Mutating an antibody against a bacterial DPH-type MB domain

The antibody covers a surface of this DPH-type MB domain-containing protein where a helical stretch lies beside a strand and the loop that follows it. Glutamates are plentiful there, interspersed with hydrophobic side chains. Every structure below is a model, and every gain, loss or lack of change is estimated by computation, not measured.

Target: MNIVYDSDLSDELKPSVEEVIKESITEPCSCGCDEIYVSIQDGNKIDVKCYDCGTSYFELEVEIEEEEIAT

Starting antibody Fv: VH: QVQLVQSGAEVKETGESLNISCKVSGNSSTNRFISWVRQMPGNGLEWMGRIIPGNSITNYRPSFQGHVTISADKSTSTAYLQWRSLKASDTAMYYCARQIALLYEDRLYLGGFDIWGQGTMVTVSS VL: EIVMTQSPLTLPVTPGAPASISCRSSQSLVRSSGNSYLDWYLQKPGQSPQLLIYLASERASGVPDRFSGSGSGTDFTLKISRVEAEDVGVYYCMQSYRGYDFGQGTRLEIK

Modelled complex:
Amino acid sequence: MNIVYDSDLSDELKPSVEEVIKESITEPCSCGCDEIYVSIQDGNKIDVKCYDCGTSYFELEVEIEEEEIAT
Amino acid sequence: QVQLVQSGAEVKETGESLNISCKVSGNSSTNRFISWVRQMPGNGLEWMGRIIPGNSITNYRPSFQGHVTISADKSTSTAYLQWRSLKASDTAMYYCARQIALLYEDRLYLGGFDIWGQGTMVTVSS
Amino acid sequence: EIVMTQSPLTLPVTPGAPASISCRSSQSLVRSSGNSYLDWYLQKPGQSPQLLIYLASERASGVPDRFSGSGSGTDFTLKISRVEAEDVGVYYCMQSYRGYDFGQGTRLEIK
């Protein structure tokens, strides 16, 4: 199973998202594709769908915890 | 604020079907993993499986697969736990619980369960 | 399936005294980030479980700082610096590394 990430996803986020996908999605799409597309929607939803047909596996809403950045 | 509100207590006989519910209420999204946890009388906690409401992705503990069905309805923000034929050993308290989903330092954390329903007592007599 | 073993199973404590509960997993709970995927829950009498600690040491929102979690890998400890009457209940550890498995519980009692 291959995971294709939207260009806006940081490299730091990819390993933890991959872990969730591997635990949750154990079979390929009914269309036969085994590629998964991952993006962030609305700034707080991790969208996971089939790369070929666009069928959604899930959307996961997350809470965002900001650290002290450039304070 | 987010709450998980479960359906009321059930008294059933062996062989009957049952569907209990867990409604997500409040002004927050329902796009979170919801788990079902069983607590048999006098015993500890046992994870049964999880689902995200609105999508068909369901993960079961192997011992529960085929014995219960977990489902959800996104339009009502409700998760369900279903039996086709109850056994006396199904007598237990059943909780639903919402999984933590946190983006912190550019990492996704799916930890444990930060919000729990009030529980649904299911009593099955033979 | 990961076996989670707690000790002691019953813990009588004098009010104001410290308490310590041990949890051991049959496998390491450490992921590549270095975090240990271990939670602690309290179930007070007649109530639903509530989250106390996640990722071995992070306090959940609203949890008093007298509760602390420590440990890594396979050995974990929950400490209560000064036990209060409201702390009575059953404490569970749970692994969230692969699936979810709870320990058998530790019943904290005021003596």

H: and L: mark the antibody's heavy and light chains, and residues without a prefix belong to the target. Numbering is sequential along each chain rather than by an antibody scheme. Each mutant is made from, and compared with, the working design, meaning the best so far.

1. What follows from changing L to T at position H:103 and L to Y at position H:108, both in CDR-H3? Prediction: The mutant binds more weakly and is set aside. H:L103 lies against L13 and V62, while H:L108 nestles among V17, V20 and I46. The mutant cannot be placed reliably, so its contacts are unknown, and this pairing cannot apportion blame.

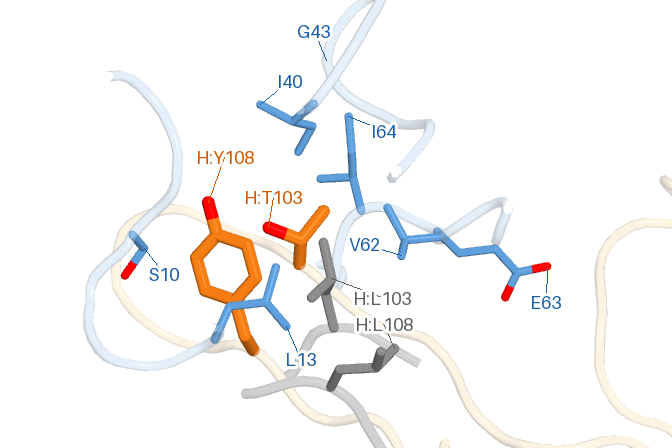
L to T at H:103 and L to Y at H:108 near L13, I40 and V62, with old side chains gray, new ones orange and target residues blue. Dashes in these pictures mark polar contacts in a single prediction; a bond that most other predictions lack is treated as absent in the text.

2. How does S to Y at position H:29, in CDR-H1, affect binding? Prediction: Predicted binding is about the same, and serine stays. Its hydrogen bond to E61 gives way to a glancing tyrosine contact. The hydrogen bond from H:N31 to E59 and the salt bridge from H:R98 to E63 also disappear, suggesting that these polar links are dispensable.

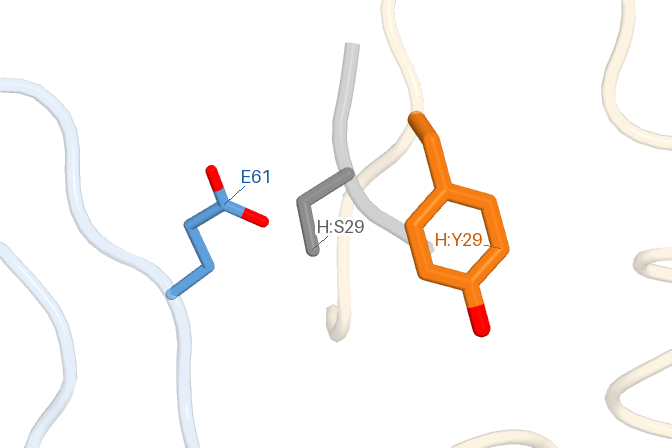
S to Y at H:29, shown with E61.

3. What about N to Q at position H:31, in the same loop? Prediction: The mutation is computed to be neutral and is not kept. The longer glutamine gives up the side-chain hydrogen bond to E59 but rests along E59, L60 and E61. Both residues bond backbone to backbone with E61, which may matter more than the amide's reach.

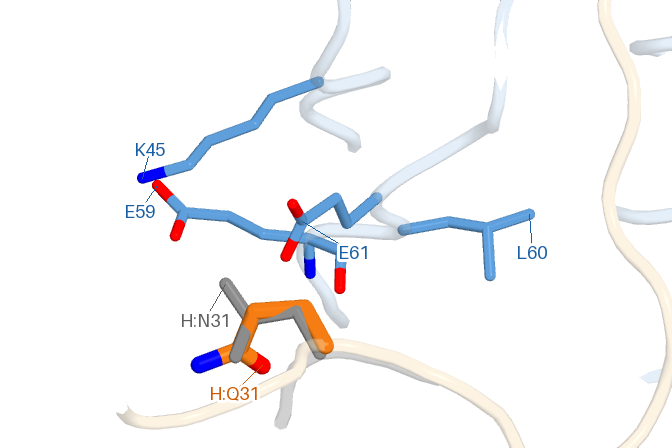
N to Q at H:31 beside E59, L60 and E61.

4. Does I to V at position H:57, in CDR-H2, make a difference? Prediction: Predicted affinity hardly moves, so isoleucine remains. Valine keeps the contacts with S24 and Y57 and also meets F58. Either branched hydrophobic side chain seems adequate here.

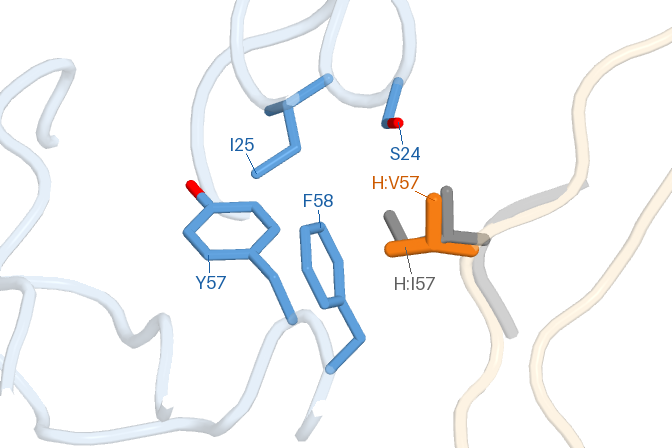
I to V at H:57 with S24, Y57 and F58.

5. What is the effect of L to W at position H:103? Prediction: Predicted binding is essentially unchanged, and leucine is retained. Tryptophan preserves the contacts with L13 and V62 and the backbone hydrogen bonds to E63 and E65, and extends to I40 and I64. The site apparently has room for a large ring without rewarding it.

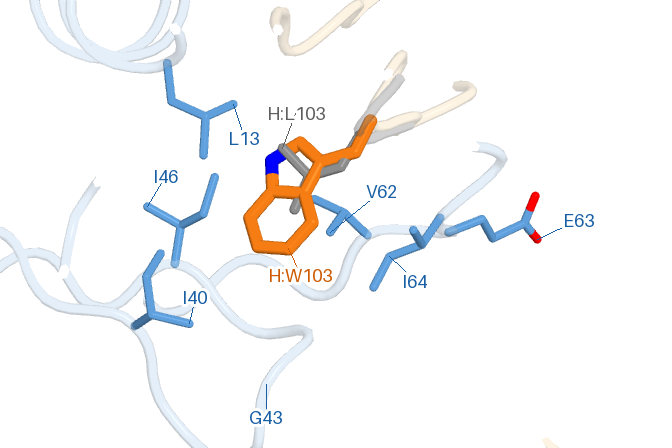
L to W at H:103 among L13, I40, V62 and I64.

6. How does N to Y at position H:55, in CDR-H2, fare? Prediction: The mutant is predicted to bind more tightly and becomes the working design. Asparagine already touches Y57 and F58, and tyrosine adds E59. Its broad ring probably covers this partly aromatic stretch of strand better than a small amide can.

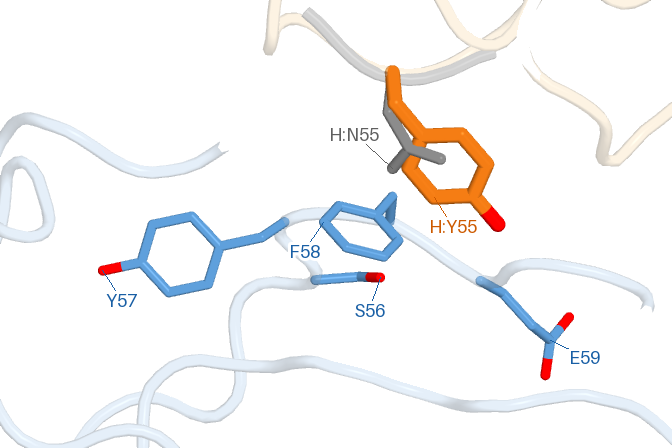
N to Y at H:55 alongside Y57, F58 and E59.

7. What does T to R at position H:30, in CDR-H1, do? Prediction: Predicted affinity stays level, and the mutant is passed over. Threonine has no lasting target contact, whereas arginine leans on E61 and forms a salt bridge with E63. However, H:R98 loses its own bridge to E63 and H:S29 its hydrogen bond to E61, so the gains and losses may cancel.

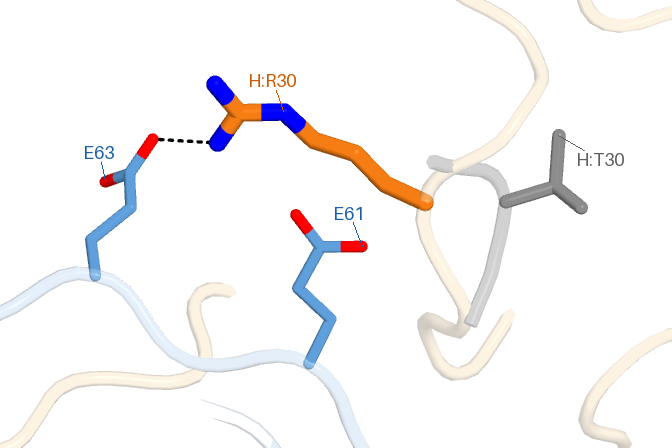
T to R at H:30 with E61 and E63.

8. What happens with L to Y at position H:108 alone? Prediction: Predicted affinity falls sharply, and leucine stays. It sits against V17, V20 and I46, with its backbone hydrogen-bonded to S16. No dependable binding arrangement emerges for tyrosine, which may be too bulky or polar for this hollow. The same mutation could account for the loss in mutant 1, though that does not clear threonine.

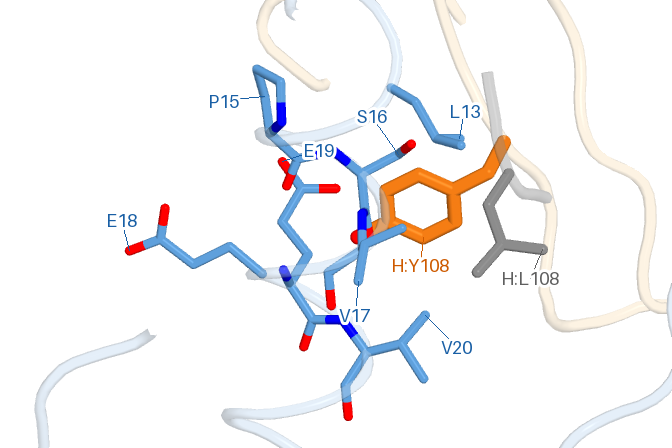
L to Y at H:108, with the mutant overlaid on the earlier design's pose near S16, V17 and V20.

9. How does F to L at position H:33, in CDR-H1, turn out? Prediction: The mutant is predicted to bind far more weakly and is dropped. Phenylalanine rests on L60, while the leucine mutant's position on the target is uncertain. Hydrophobic character alone seems insufficient, and the ring's size or flatness may be needed.

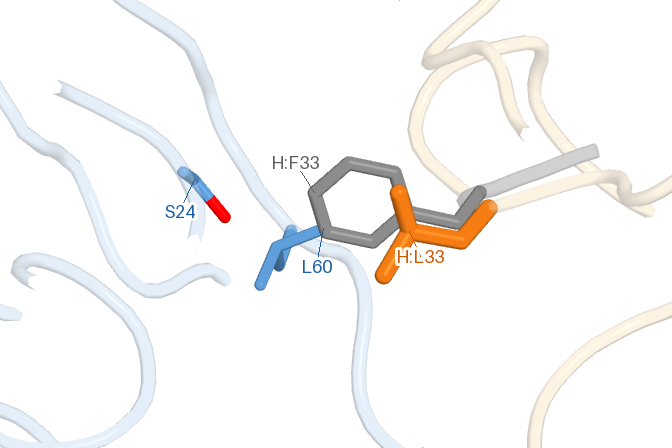
F to L at H:33, shown with S24 and L60.

10. And F to Y at position H:33? Prediction: Predicted binding is weaker, though the loss is smaller than with leucine, and phenylalanine stays. Tyrosine keeps the L60 contact and adds a hydrogen bond to S24, so the contacts alone do not explain the decline. Taking the hydroxyl out of water may cost more than that bond repays.

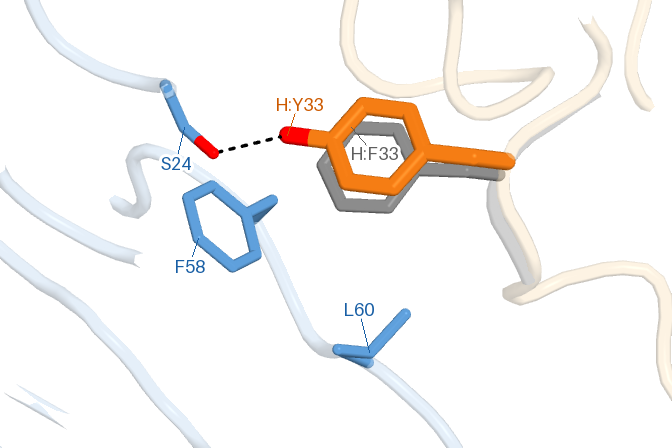
F to Y at H:33 near S24, F58 and L60.

11. What comes of A to P at position H:101, in CDR-H3? Prediction: The mutation is computed to be unfavorable and is discarded. Proline preserves alanine's contacts with L60 and V62 and its backbone hydrogen bond to E63. The bridge from H:R98 to E63 breaks, but it also breaks in neutral mutants. The cause is unclear, although proline's rigid ring might strain the loop.

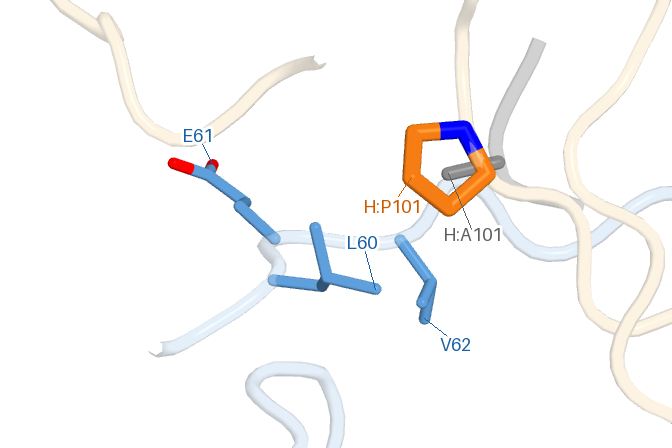
A to P at H:101 beside L60, E61 and V62.

12. How does the design respond to L to H at position H:108? Prediction: Predicted binding is much weaker, so leucine remains. As with tyrosine, the modelled complex is too uncertain to supply new contacts. Both replacements are flat rings bearing polar atoms, which suggests that V17, V20 and I46 prefer an aliphatic partner.

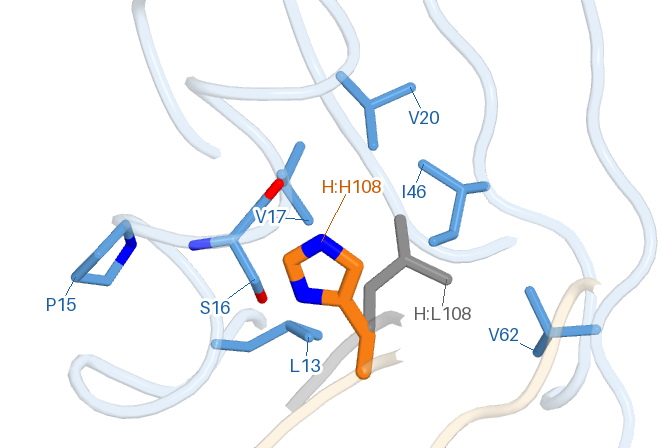
L to H at H:108, with the mutant overlaid on the earlier design's pose near V17, V20 and I46.

13. What does R to S at position H:32, in CDR-H1, bring? Prediction: Predicted affinity falls, and arginine is kept. It lies along E61 and forms a salt bridge with E63, whereas serine only grazes L60. A long, positive side chain evidently suits these glutamates better than a short, neutral one.

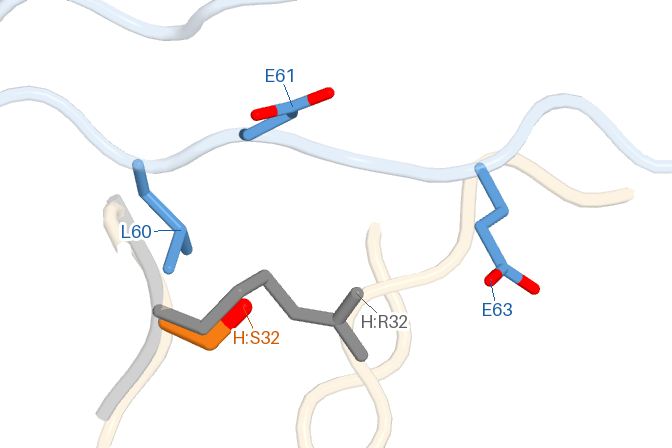
R to S at H:32 with L60, E61 and E63.

14. What is the result of L to G at position H:103? Prediction: This mutant is predicted to bind more weakly and is not adopted. Leucine now touches L13, V62 and I64, while the glycine mutant has no trustworthy placement. Since tryptophan is tolerated, the position probably needs hydrophobic bulk, and glycine may also loosen the backbone that pairs with E63 and E65.

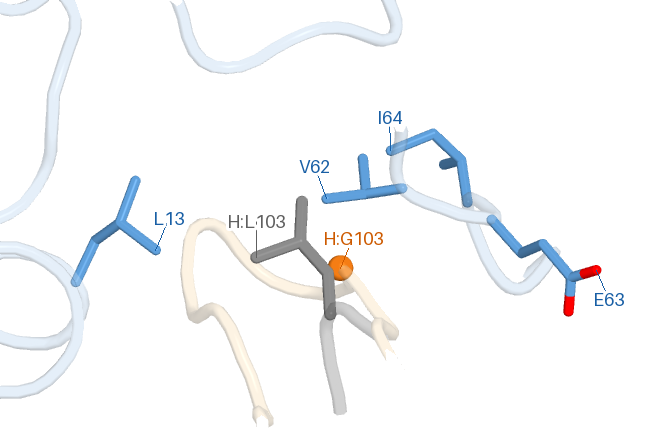
L to G at H:103 near L13, V62 and I64.

15. How does R to K at position L:31, in CDR-L1, compare? Prediction: Predicted binding is stronger, and this becomes the working design. Arginine contacts E19 and forms salt bridges with E19 and E23. Lysine retains the positive charge but, in this model, only the contact with E19. The contacts offer no explanation for the gain.

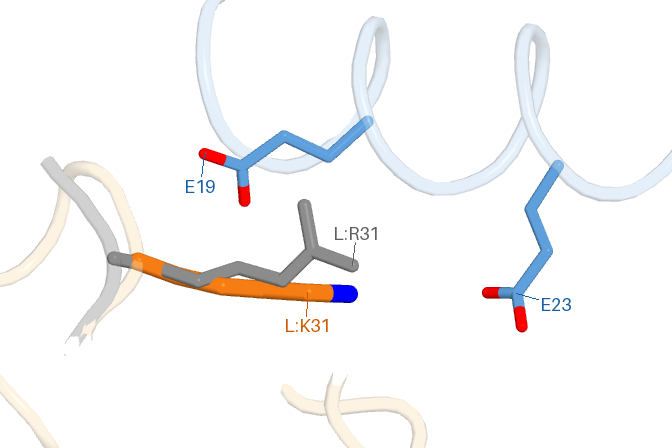
R to K at L:31, shown with E19 and E23.

16. What about K to T at position L:31? Prediction: The mutation is computed to be unfavorable, so lysine stays. Threonine loses the E19 contact and finds no steady replacement. Reach and positive charge, shared by lysine and arginine, plausibly help beside this acidic helix.

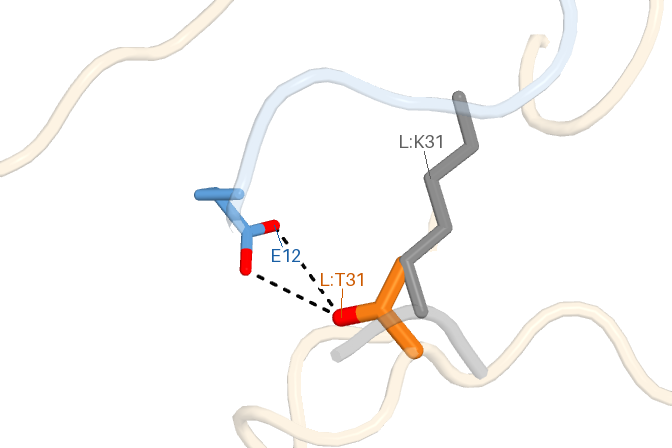
K to T at L:31, with the previous binder overlaid on the new pose and E12 drawn.

17. What happens when T to R at position H:30 accompanies G to D at position L:99, in CDR-L3? Prediction: Predicted affinity rises, and both mutations enter the working design. Arginine only brushes E61, aspartate loses glycine's faint contact with E23, and H:S29 and H:R32 lose their contacts with E61. None of this accounts for the improvement. The arginine alone was neutral in an earlier background and the aspartate is never tested alone, so neither can take the credit.

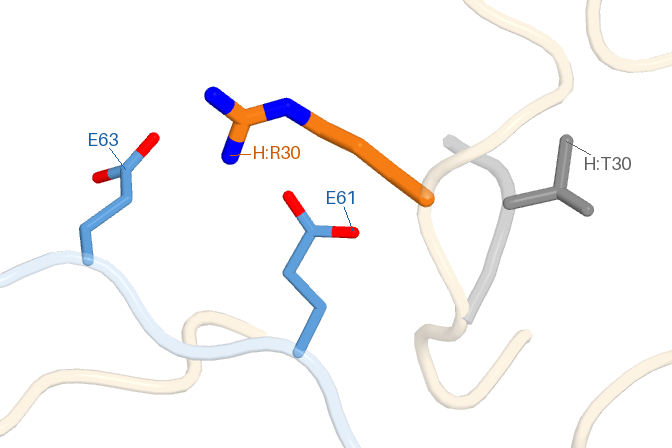
T to R at H:30 beside E61 and E63.

18. What does D to G at position H:106, in CDR-H3, change? Prediction: The effect is computed to be neutral, and aspartate remains. Glycine removes a negative charge next to E12, and H:R107 gains a salt bridge to that glutamate. However, the backbone hydrogen bond to L13 goes, as does the contact between H:L103 and L13, perhaps offsetting the benefit.

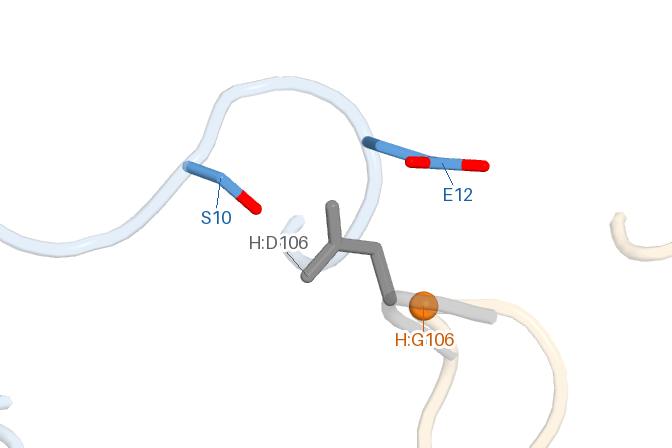
D to G at H:106 with S10 and E12.

The best design is mutant 17, which carries N to Y at H:55, R to K at L:31, T to R at H:30 and G to D at L:99. It is predicted to bind far more tightly than the starting antibody, and its interface is modelled with confidence.

Final design: VH: QVQLVQSGAEVKETGESLNISCKVSGNSSRNRFISWVRQMPGNGLEWMGRIIPGYSITNYRPSFQGHVTISADKSTSTAYLQWRSLKASDTAMYYCARQIALLYEDRLYLGGFDIWGQGTMVTVSS VL: EIVMTQSPLTLPVTPGAPASISCRSSQSLVKSSGNSYLDWYLQKPGQSPQLLIYLASERASGVPDRFSGSGSGTDFTLKISRVEAEDVGVYYCMQSYRDYDFGQGTRLEIK

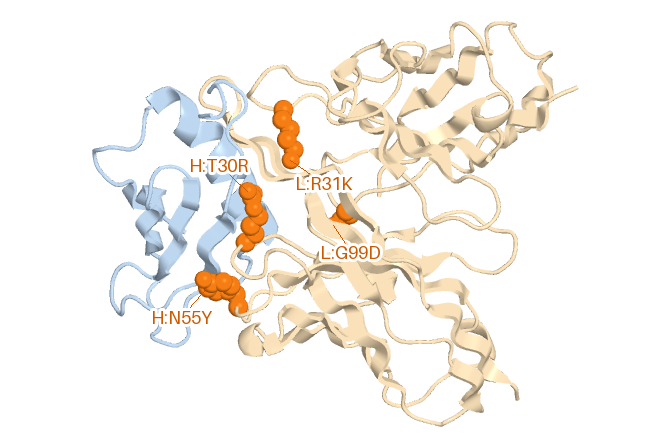
The whole final complex, with the target pale blue, the binder pale orange and side chains that differ from the start as orange spheres.

The predictions favor a binder that covers the target's hydrophobic residues with well-fitted side chains. The most sensitive positions are H:108, with leucine against V17, V20 and I46, and H:33, with phenylalanine on L60. H:103 wants a substantial hydrophobic residue, leucine or tryptophan, against L13, V62 and I64, and tyrosine at H:55 suits the strand from Y57 to E59. Backbone hydrogen bonds from H:31, H:101 and H:103 to E61, E63 and E65 run along the interface.

Among the glutamates, the predictions favor arginine at H:32 facing E63 and lysine at L:31, which in the final model touches E19 and forms a salt bridge with E23. They disfavor polar rings at H:108, leucine or tyrosine at H:33, proline at H:101, glycine at H:103, and short neutral replacements for those two positive residues. An added hydrogen bond or salt bridge does not by itself ensure tighter predicted binding.